Student: What is the starting design, and how does it sit on its target, a PqqD family peptide modification chaperone from Bacteroidales?

Target: MRLNSNLILRQVGGEYMIVNPFSETMDMAQVYSLNETAAWLWKQLENKEFTVDEAGALLCNEYEVNKDTARNDANELCRQWLETGLAIE

Starting nanobody: QVQLQESGGGLVQAGGSLRLSCAASGFTVSIALVGWYRQAPGKEREFVAAISSGGGAYYADSVKGRFTISRDNAKNTVYLQMNSLKPEDTAVYYCAASLGWIEPLGPYWGQGTQVTVSS

Tutor: All structures and binding effects here come from computation, not measurement. Numbering is sequential along each chain, with no antibody scheme.

In the binder's CDR2, Tyr58 lies against target Thr37, Tyr63 and Val65, and both it and binder Ser52 hydrogen-bond to target Asp73. In CDR3, Trp101 nestles among target Asn35, Thr37, Asp73, Glu76, Leu77 and Gln80. Binder Ile102 and Pro104 meet target Tyr32, while binder Glu103 pairs its backbone with that of target Ser33.

Student: The first trial gives the binder aspartate in place of Ser52, serine in place of Gly54 and leucine in place of Ile102. What happens?

Tutor: It underperforms the starting design badly in silico. No reliable binding pose emerges. Aspartate may repel target Asp73, to which Ser52 hydrogen-bonds, but the three mutations cannot be judged separately.

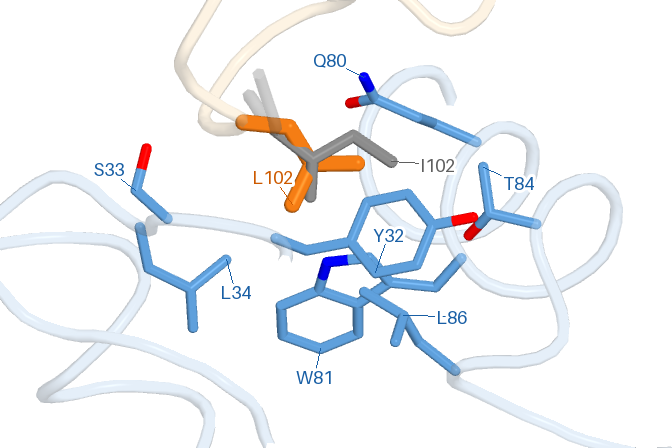
Leucine in place of Ile102 near target Tyr32, Leu34 and Gln80, with the old side chain gray, the new one orange and target residues blue. Only one of the repeated predictions is pictured each time, with dashes for its possible hydrogen bonds; only those that persist from model to model count as bonds in the text.

Student: What about asparagine in place of Leu105, in CDR3?

Tutor: This outperforms the start in silico and is carried forward. Leucine has no lasting contact with the target, and asparagine only grazes target Ala29, so contacts explain little. A polar side chain may simply suit this spot better.

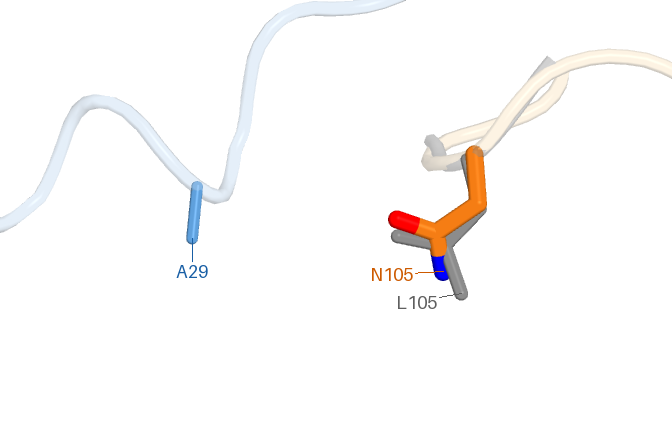
Asparagine in place of Leu105, beside target Ala29.

Student: And valine in place of Ile102?

Tutor: Valine outperforms the best design so far and is kept alongside Asn105. Isoleucine rests against target Tyr32, Leu34, Gln80 and Thr84, whereas valine meets target Tyr32 and Leu86. It is still branched and hydrophobic but one carbon smaller, which may let the loop settle more comfortably.

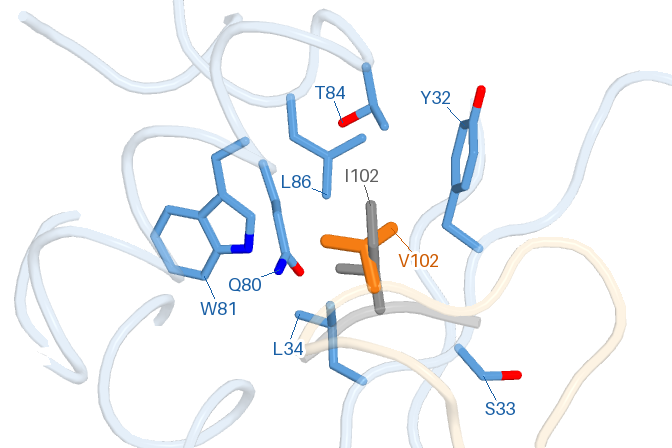
Valine in place of Ile102, among target Tyr32, Leu34, Gln80, Thr84 and Leu86.

Student: How does the design fare with glutamate in place of Tyr59 and histidines in place of Glu103 and Pro107?

Tutor: It underperforms by a wide margin, with no dependable pose. Beforehand, Tyr59 brushes target Tyr63, Pro107 brushes target Ser33, and Glu103 bonds to that serine through the backbone. Those contacts do not reveal which mutation does the harm.

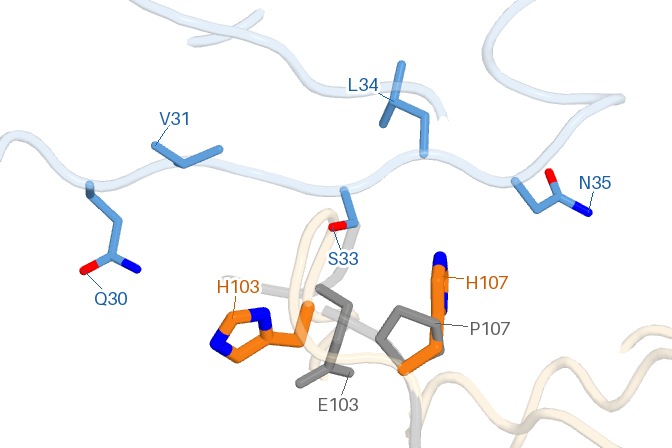
Histidines in place of Glu103 and Pro107, overlaid on the earlier pose near target Val31, Ser33 and Asn35.

Student: What does phenylalanine in place of Tyr58 do?

Tutor: In silico it heavily underperforms the best design so far, and the binder can no longer be placed with confidence. Phenylalanine keeps the ring that lies on target Thr37, Tyr63 and Val65 but lacks the hydroxyl. That suggests the hydrogen bond to target Asp73 matters greatly.

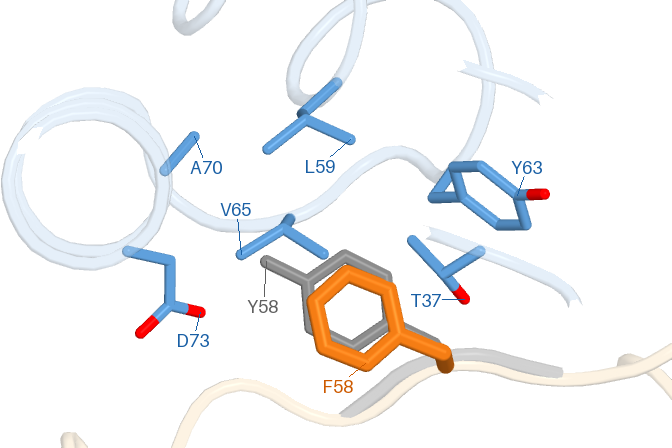
Phenylalanine in place of Tyr58, overlaid on the earlier pose near target Thr37, Tyr63, Val65 and Asp73.

Student: And next door, tryptophan in place of Tyr59?

Tutor: That underperforms, so tyrosine stays. Either ring only skims target Tyr63. The larger one gains no contact, and the interface offers no clear reason for the decline.

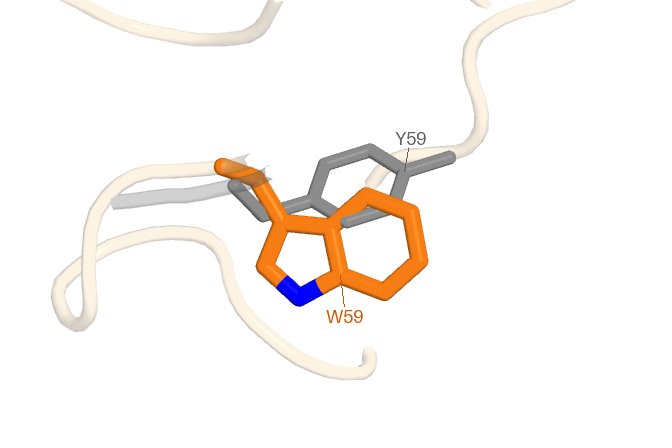
Tryptophan in place of the binder's Tyr59.

Student: What comes of tyrosine in place of Trp101?

Tutor: The variant underperforms severely, and its pose is uncertain. Tryptophan stretches from target Asn35 and Thr37 to the helix bearing Asp73, Leu77 and Gln80. Tyrosine's single ring probably cannot cover the same surface, aromatic though it is.

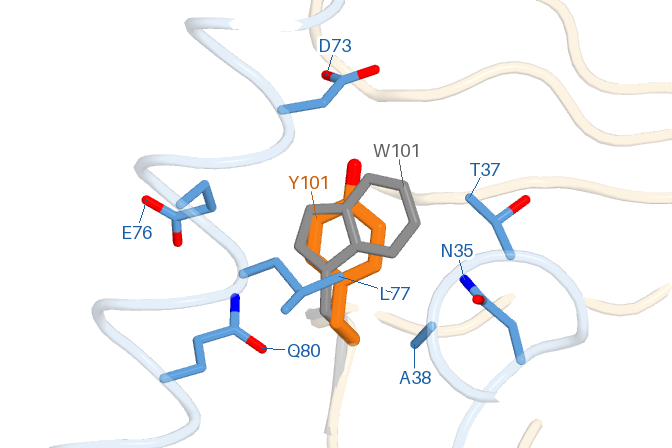
Tyrosine in place of Trp101, among target Thr37, Asp73, Leu77 and Gln80.

Student: Suppose the binder has serine in place of Leu33, lysine in place of Ser52 and isoleucine in place of Gly56?

Tutor: It greatly underperforms in silico and finds no convincing pose. In the best design so far, CDR1's Leu33 leans on target Asn35, Ser52 bonds to target Asp73, and Gly56 grazes target Val65, Thr69 and Asp73. Lost packing or a crowded CDR2 could be responsible, but this trial isolates neither.

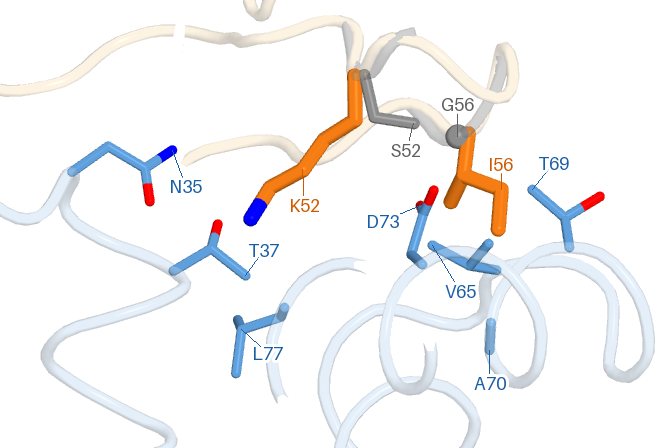
Lysine in place of Ser52 and isoleucine in place of Gly56, overlaid on the earlier pose near target Val65, Thr69 and Asp73.

Student: What about proline in place of Gly55, phenylalanine in place of Tyr58 and tyrosine in place of Gly106?

Tutor: Together they underperform by a long way, leaving no trustworthy pose. The glycines make only glancing contact, with target Thr69 and Ser33 respectively. Phenylalanine alone already causes a large setback, so we learn little about them.

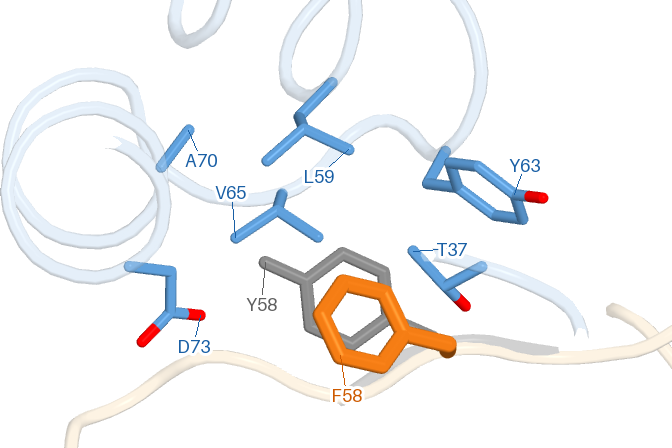
Phenylalanine in place of Tyr58, with this variant set on the earlier pose near target Tyr63 and Asp73.

Student: How does arginine in place of Tyr59 compare?

Tutor: It underperforms sharply in silico. Arginine does gain a salt bridge to target Glu64, and other contacts appear, including a backbone hydrogen bond from binder Trp101 to target Trp81, while binder Glu44 leaves target Gly13. These changes do not account for the result: a new salt bridge is no guarantee of better predicted binding.

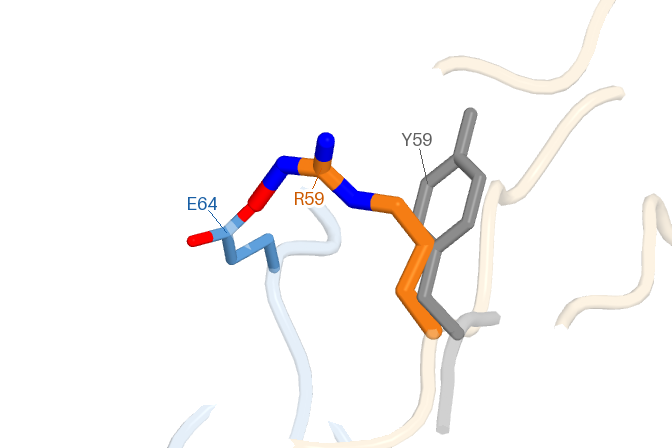
Arginine in place of Tyr59, beside target Glu64.

Student: And alanine in place of Gly100, in CDR3?

Tutor: It underperforms the best design so far by a large margin. Both residues just brush target Gln80, so the contacts give no explanation. Glycine permits backbone angles that other residues resist, and the loop may need those to position Trp101.

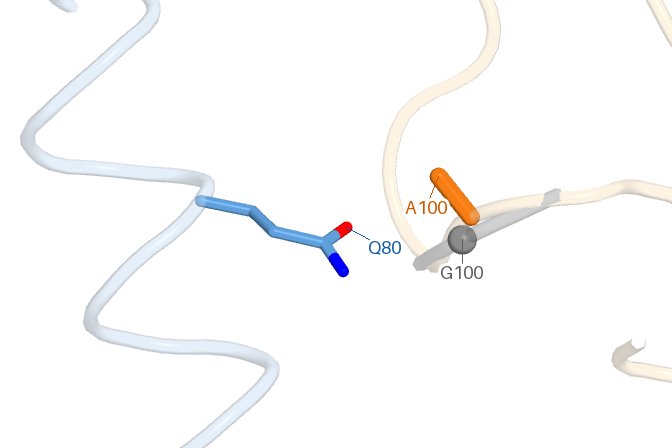
Alanine in place of Gly100, beside target Gln80.

Student: What happens with tryptophan in place of Val102?

Tutor: The design underperforms badly. Tryptophan keeps valine's contacts with target Tyr32 and Leu86 and adds Thr84. However, binder Trp101 stops packing against target Gln80, and binder Pro104 loses target Tyr32. The bulk seems to displace its neighbors.

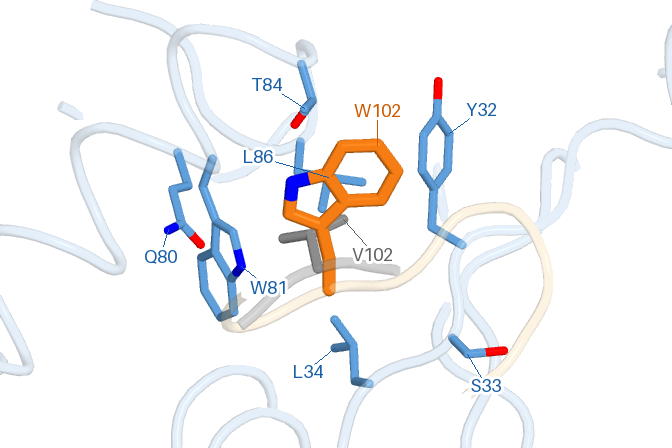
Tryptophan in place of Val102, among target Tyr32, Gln80, Thr84 and Leu86.

Student: And tyrosine in place of Gly100?

Tutor: In silico, this heavily underperforms. Tyrosine rests against target Gln80, which glycine hardly reaches, and binder Val102 picks up target Leu34. Since small alanine and large tyrosine both do so poorly, the likelier problem is losing glycine's backbone freedom.

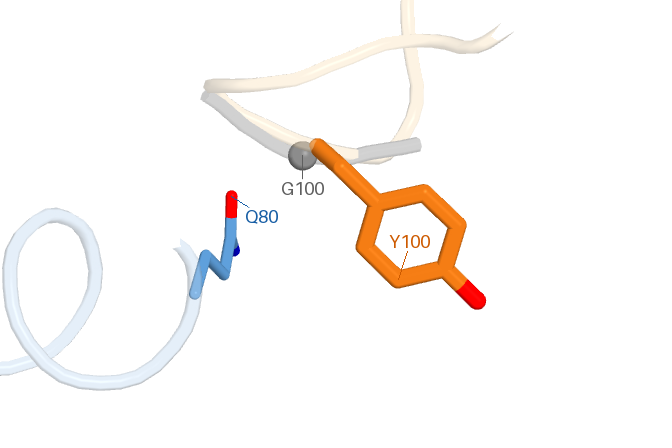
Tyrosine in place of Gly100, beside target Gln80.

Student: What about isoleucine in place of Tyr59?

Tutor: It roughly ties with the best design so far and is not adopted. Like tyrosine, it only skims target Tyr63. The position apparently needs no aromatic ring, though the bulkier tryptophan and charged arginine are less well tolerated.

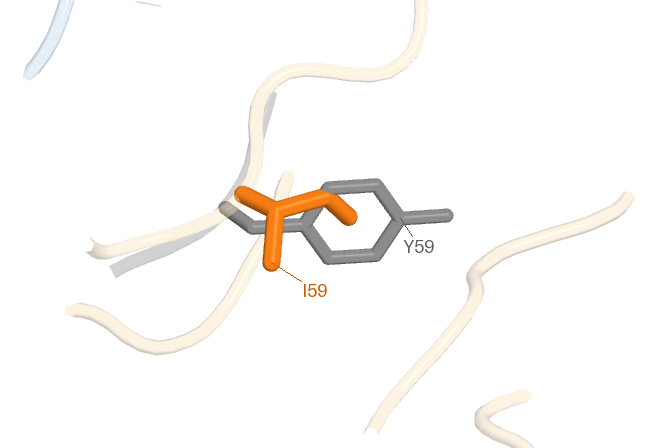
Isoleucine in place of the binder's Tyr59.

Student: How about asparagine in place of Leu33, isoleucine in place of Ala57 and glutamine in place of Glu103?

Tutor: That combination underperforms. Asparagine loses most of leucine's contact with target Asn35, isoleucine only grazes target Val65, and glutamine preserves the backbone bond to target Ser33. Binder Tyr37 gains target Glu36, and binder Val102 gains target Gln80 and Trp81, while binder Glu44 loses target Gly13. The weaker packing on Asn35 is a possible cause, though it is not isolated.

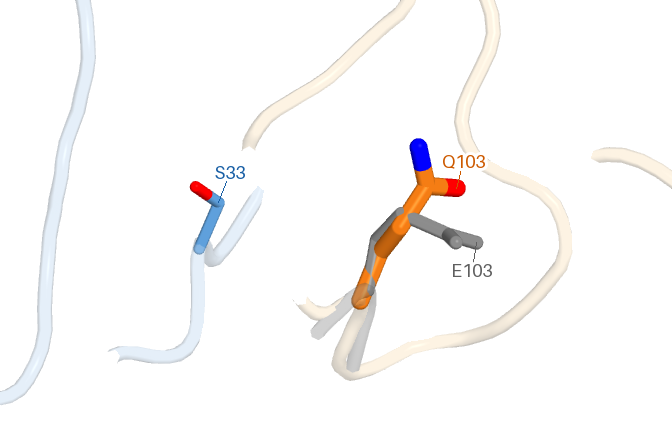
Glutamine in place of Glu103, beside target Ser33.

Student: And tyrosine in place of Leu33, valine in place of Tyr58 and leucine in place of Gly100?

Tutor: This set underperforms severely, with no credible pose. Valine cannot supply tyrosine's hydrogen bond to target Asp73, and replacing Gly100 is costly even alone. Either could mask whatever the new tyrosine does near target Asn35.

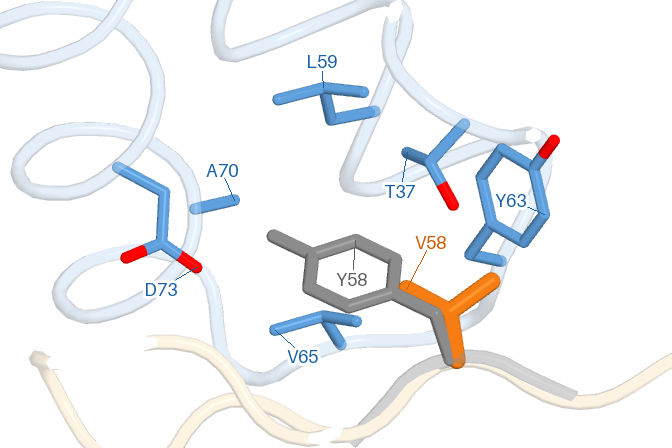
Valine in place of Tyr58, overlaid on the earlier pose near target Thr37, Tyr63 and Asp73.

Student: What comes of arginine in place of Leu99, glutamine in place of Glu103 and arginine in place of Pro107?

Tutor: This outperforms the best design so far in silico, and all three mutations are kept. Where proline merely brushes target Ser33, Arg107 forms salt bridges with target Glu15 and Glu36, lies against target Asn35 and hydrogen-bonds to the backbone of target Gly14. Binder Tyr37 also gains a hydrogen bond to target Glu36, while binder Glu44 loses target Gly13.

Position 99 has no stable contact before or after, and Gln103 retains the backbone bond to target Ser33. Arg107 looks the likeliest contributor, but each mutation makes the loop more positive, which may suit this acidic target, so none can take sole credit.

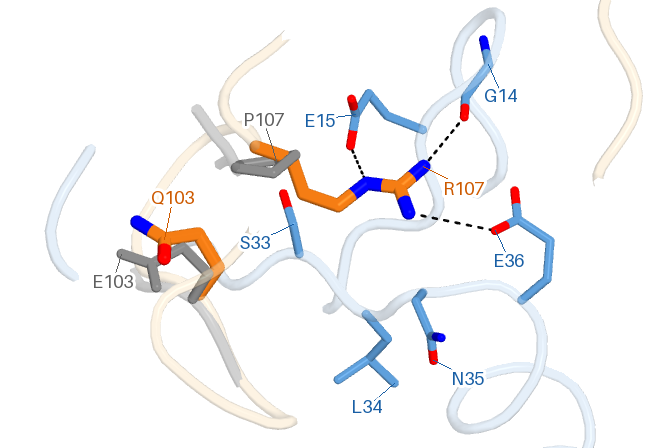
Arginine in place of Pro107 and glutamine in place of Glu103, near target Gly14, Glu15, Ser33 and Glu36.

Student: And leucine in place of Tyr58?

Tutor: Leucine greatly underperforms the best design so far, and no reliable pose remains. Tyrosine here touches target Thr37, Leu59, Tyr63 and Val65 while bonding to Asp73. As with phenylalanine, hydrophobic character alone appears insufficient.

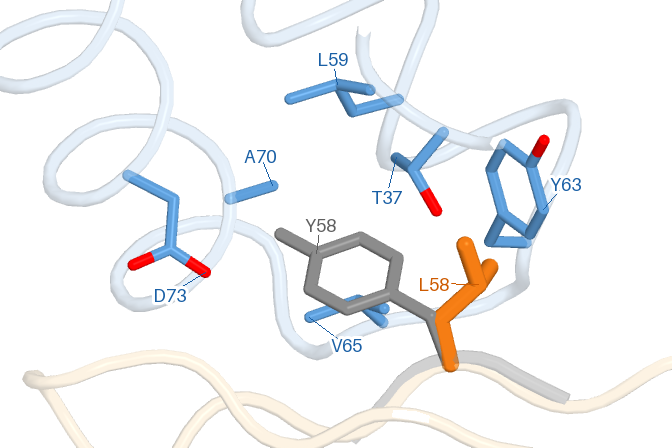
Leucine in place of Tyr58, overlaid on the earlier pose near target Leu59, Tyr63, Val65 and Asp73.

Student: Which design is best overall?

Tutor: The one carrying Arg99, Val102, Gln103, Asn105 and Arg107, all in CDR3. It far outperforms the start in silico, and its interface is predicted with confidence.

Final nanobody: QVQLQESGGGLVQAGGSLRLSCAASGFTVSIALVGWYRQAPGKEREFVAAISSGGGAYYADSVKGRFTISRDNAKNTVYLQMNSLKPEDTAVYYCAASRGWVQPNGRYWGQGTQVTVSS

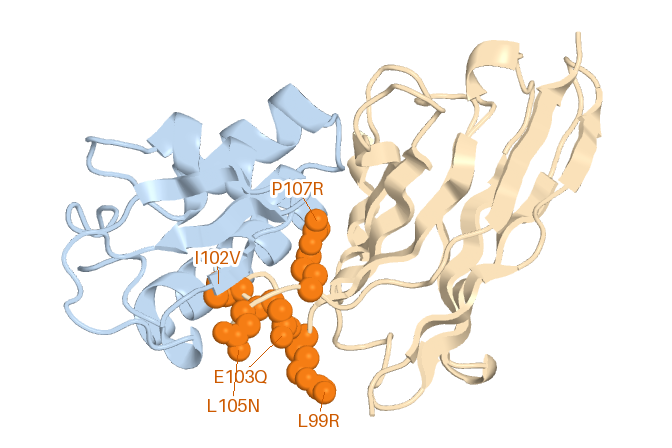
The whole final complex, with the target pale blue, the binder pale orange and side chains that differ from the start as orange spheres.

Student: So what does this target want from a binder?

Tutor: The predictions favor two aromatic anchors. Tyr58 offers a ring to the patch around target Tyr63 and a hydroxyl to target Asp73, which binder Ser52 also engages. Trp101 spreads across the target helix around Leu77 and Gln80, and does best flanked by glycine at 100 and a small hydrophobic residue, valine, at 102.

Further along CDR3, the favored design pairs the backbones of Gln103 and Asn105 with the target's Val31 to Ser33 stretch. Positively charged Arg107 faces target Glu15 and Glu36, supported by hydrogen bonds from binder framework residues Trp109 and Tyr37.

The predictions argue against removing the hydroxyl at binder position 58, shrinking the ring at 101, replacing Gly100, or putting tryptophan at 102 or arginine or tryptophan at 59, even where such mutations add contacts.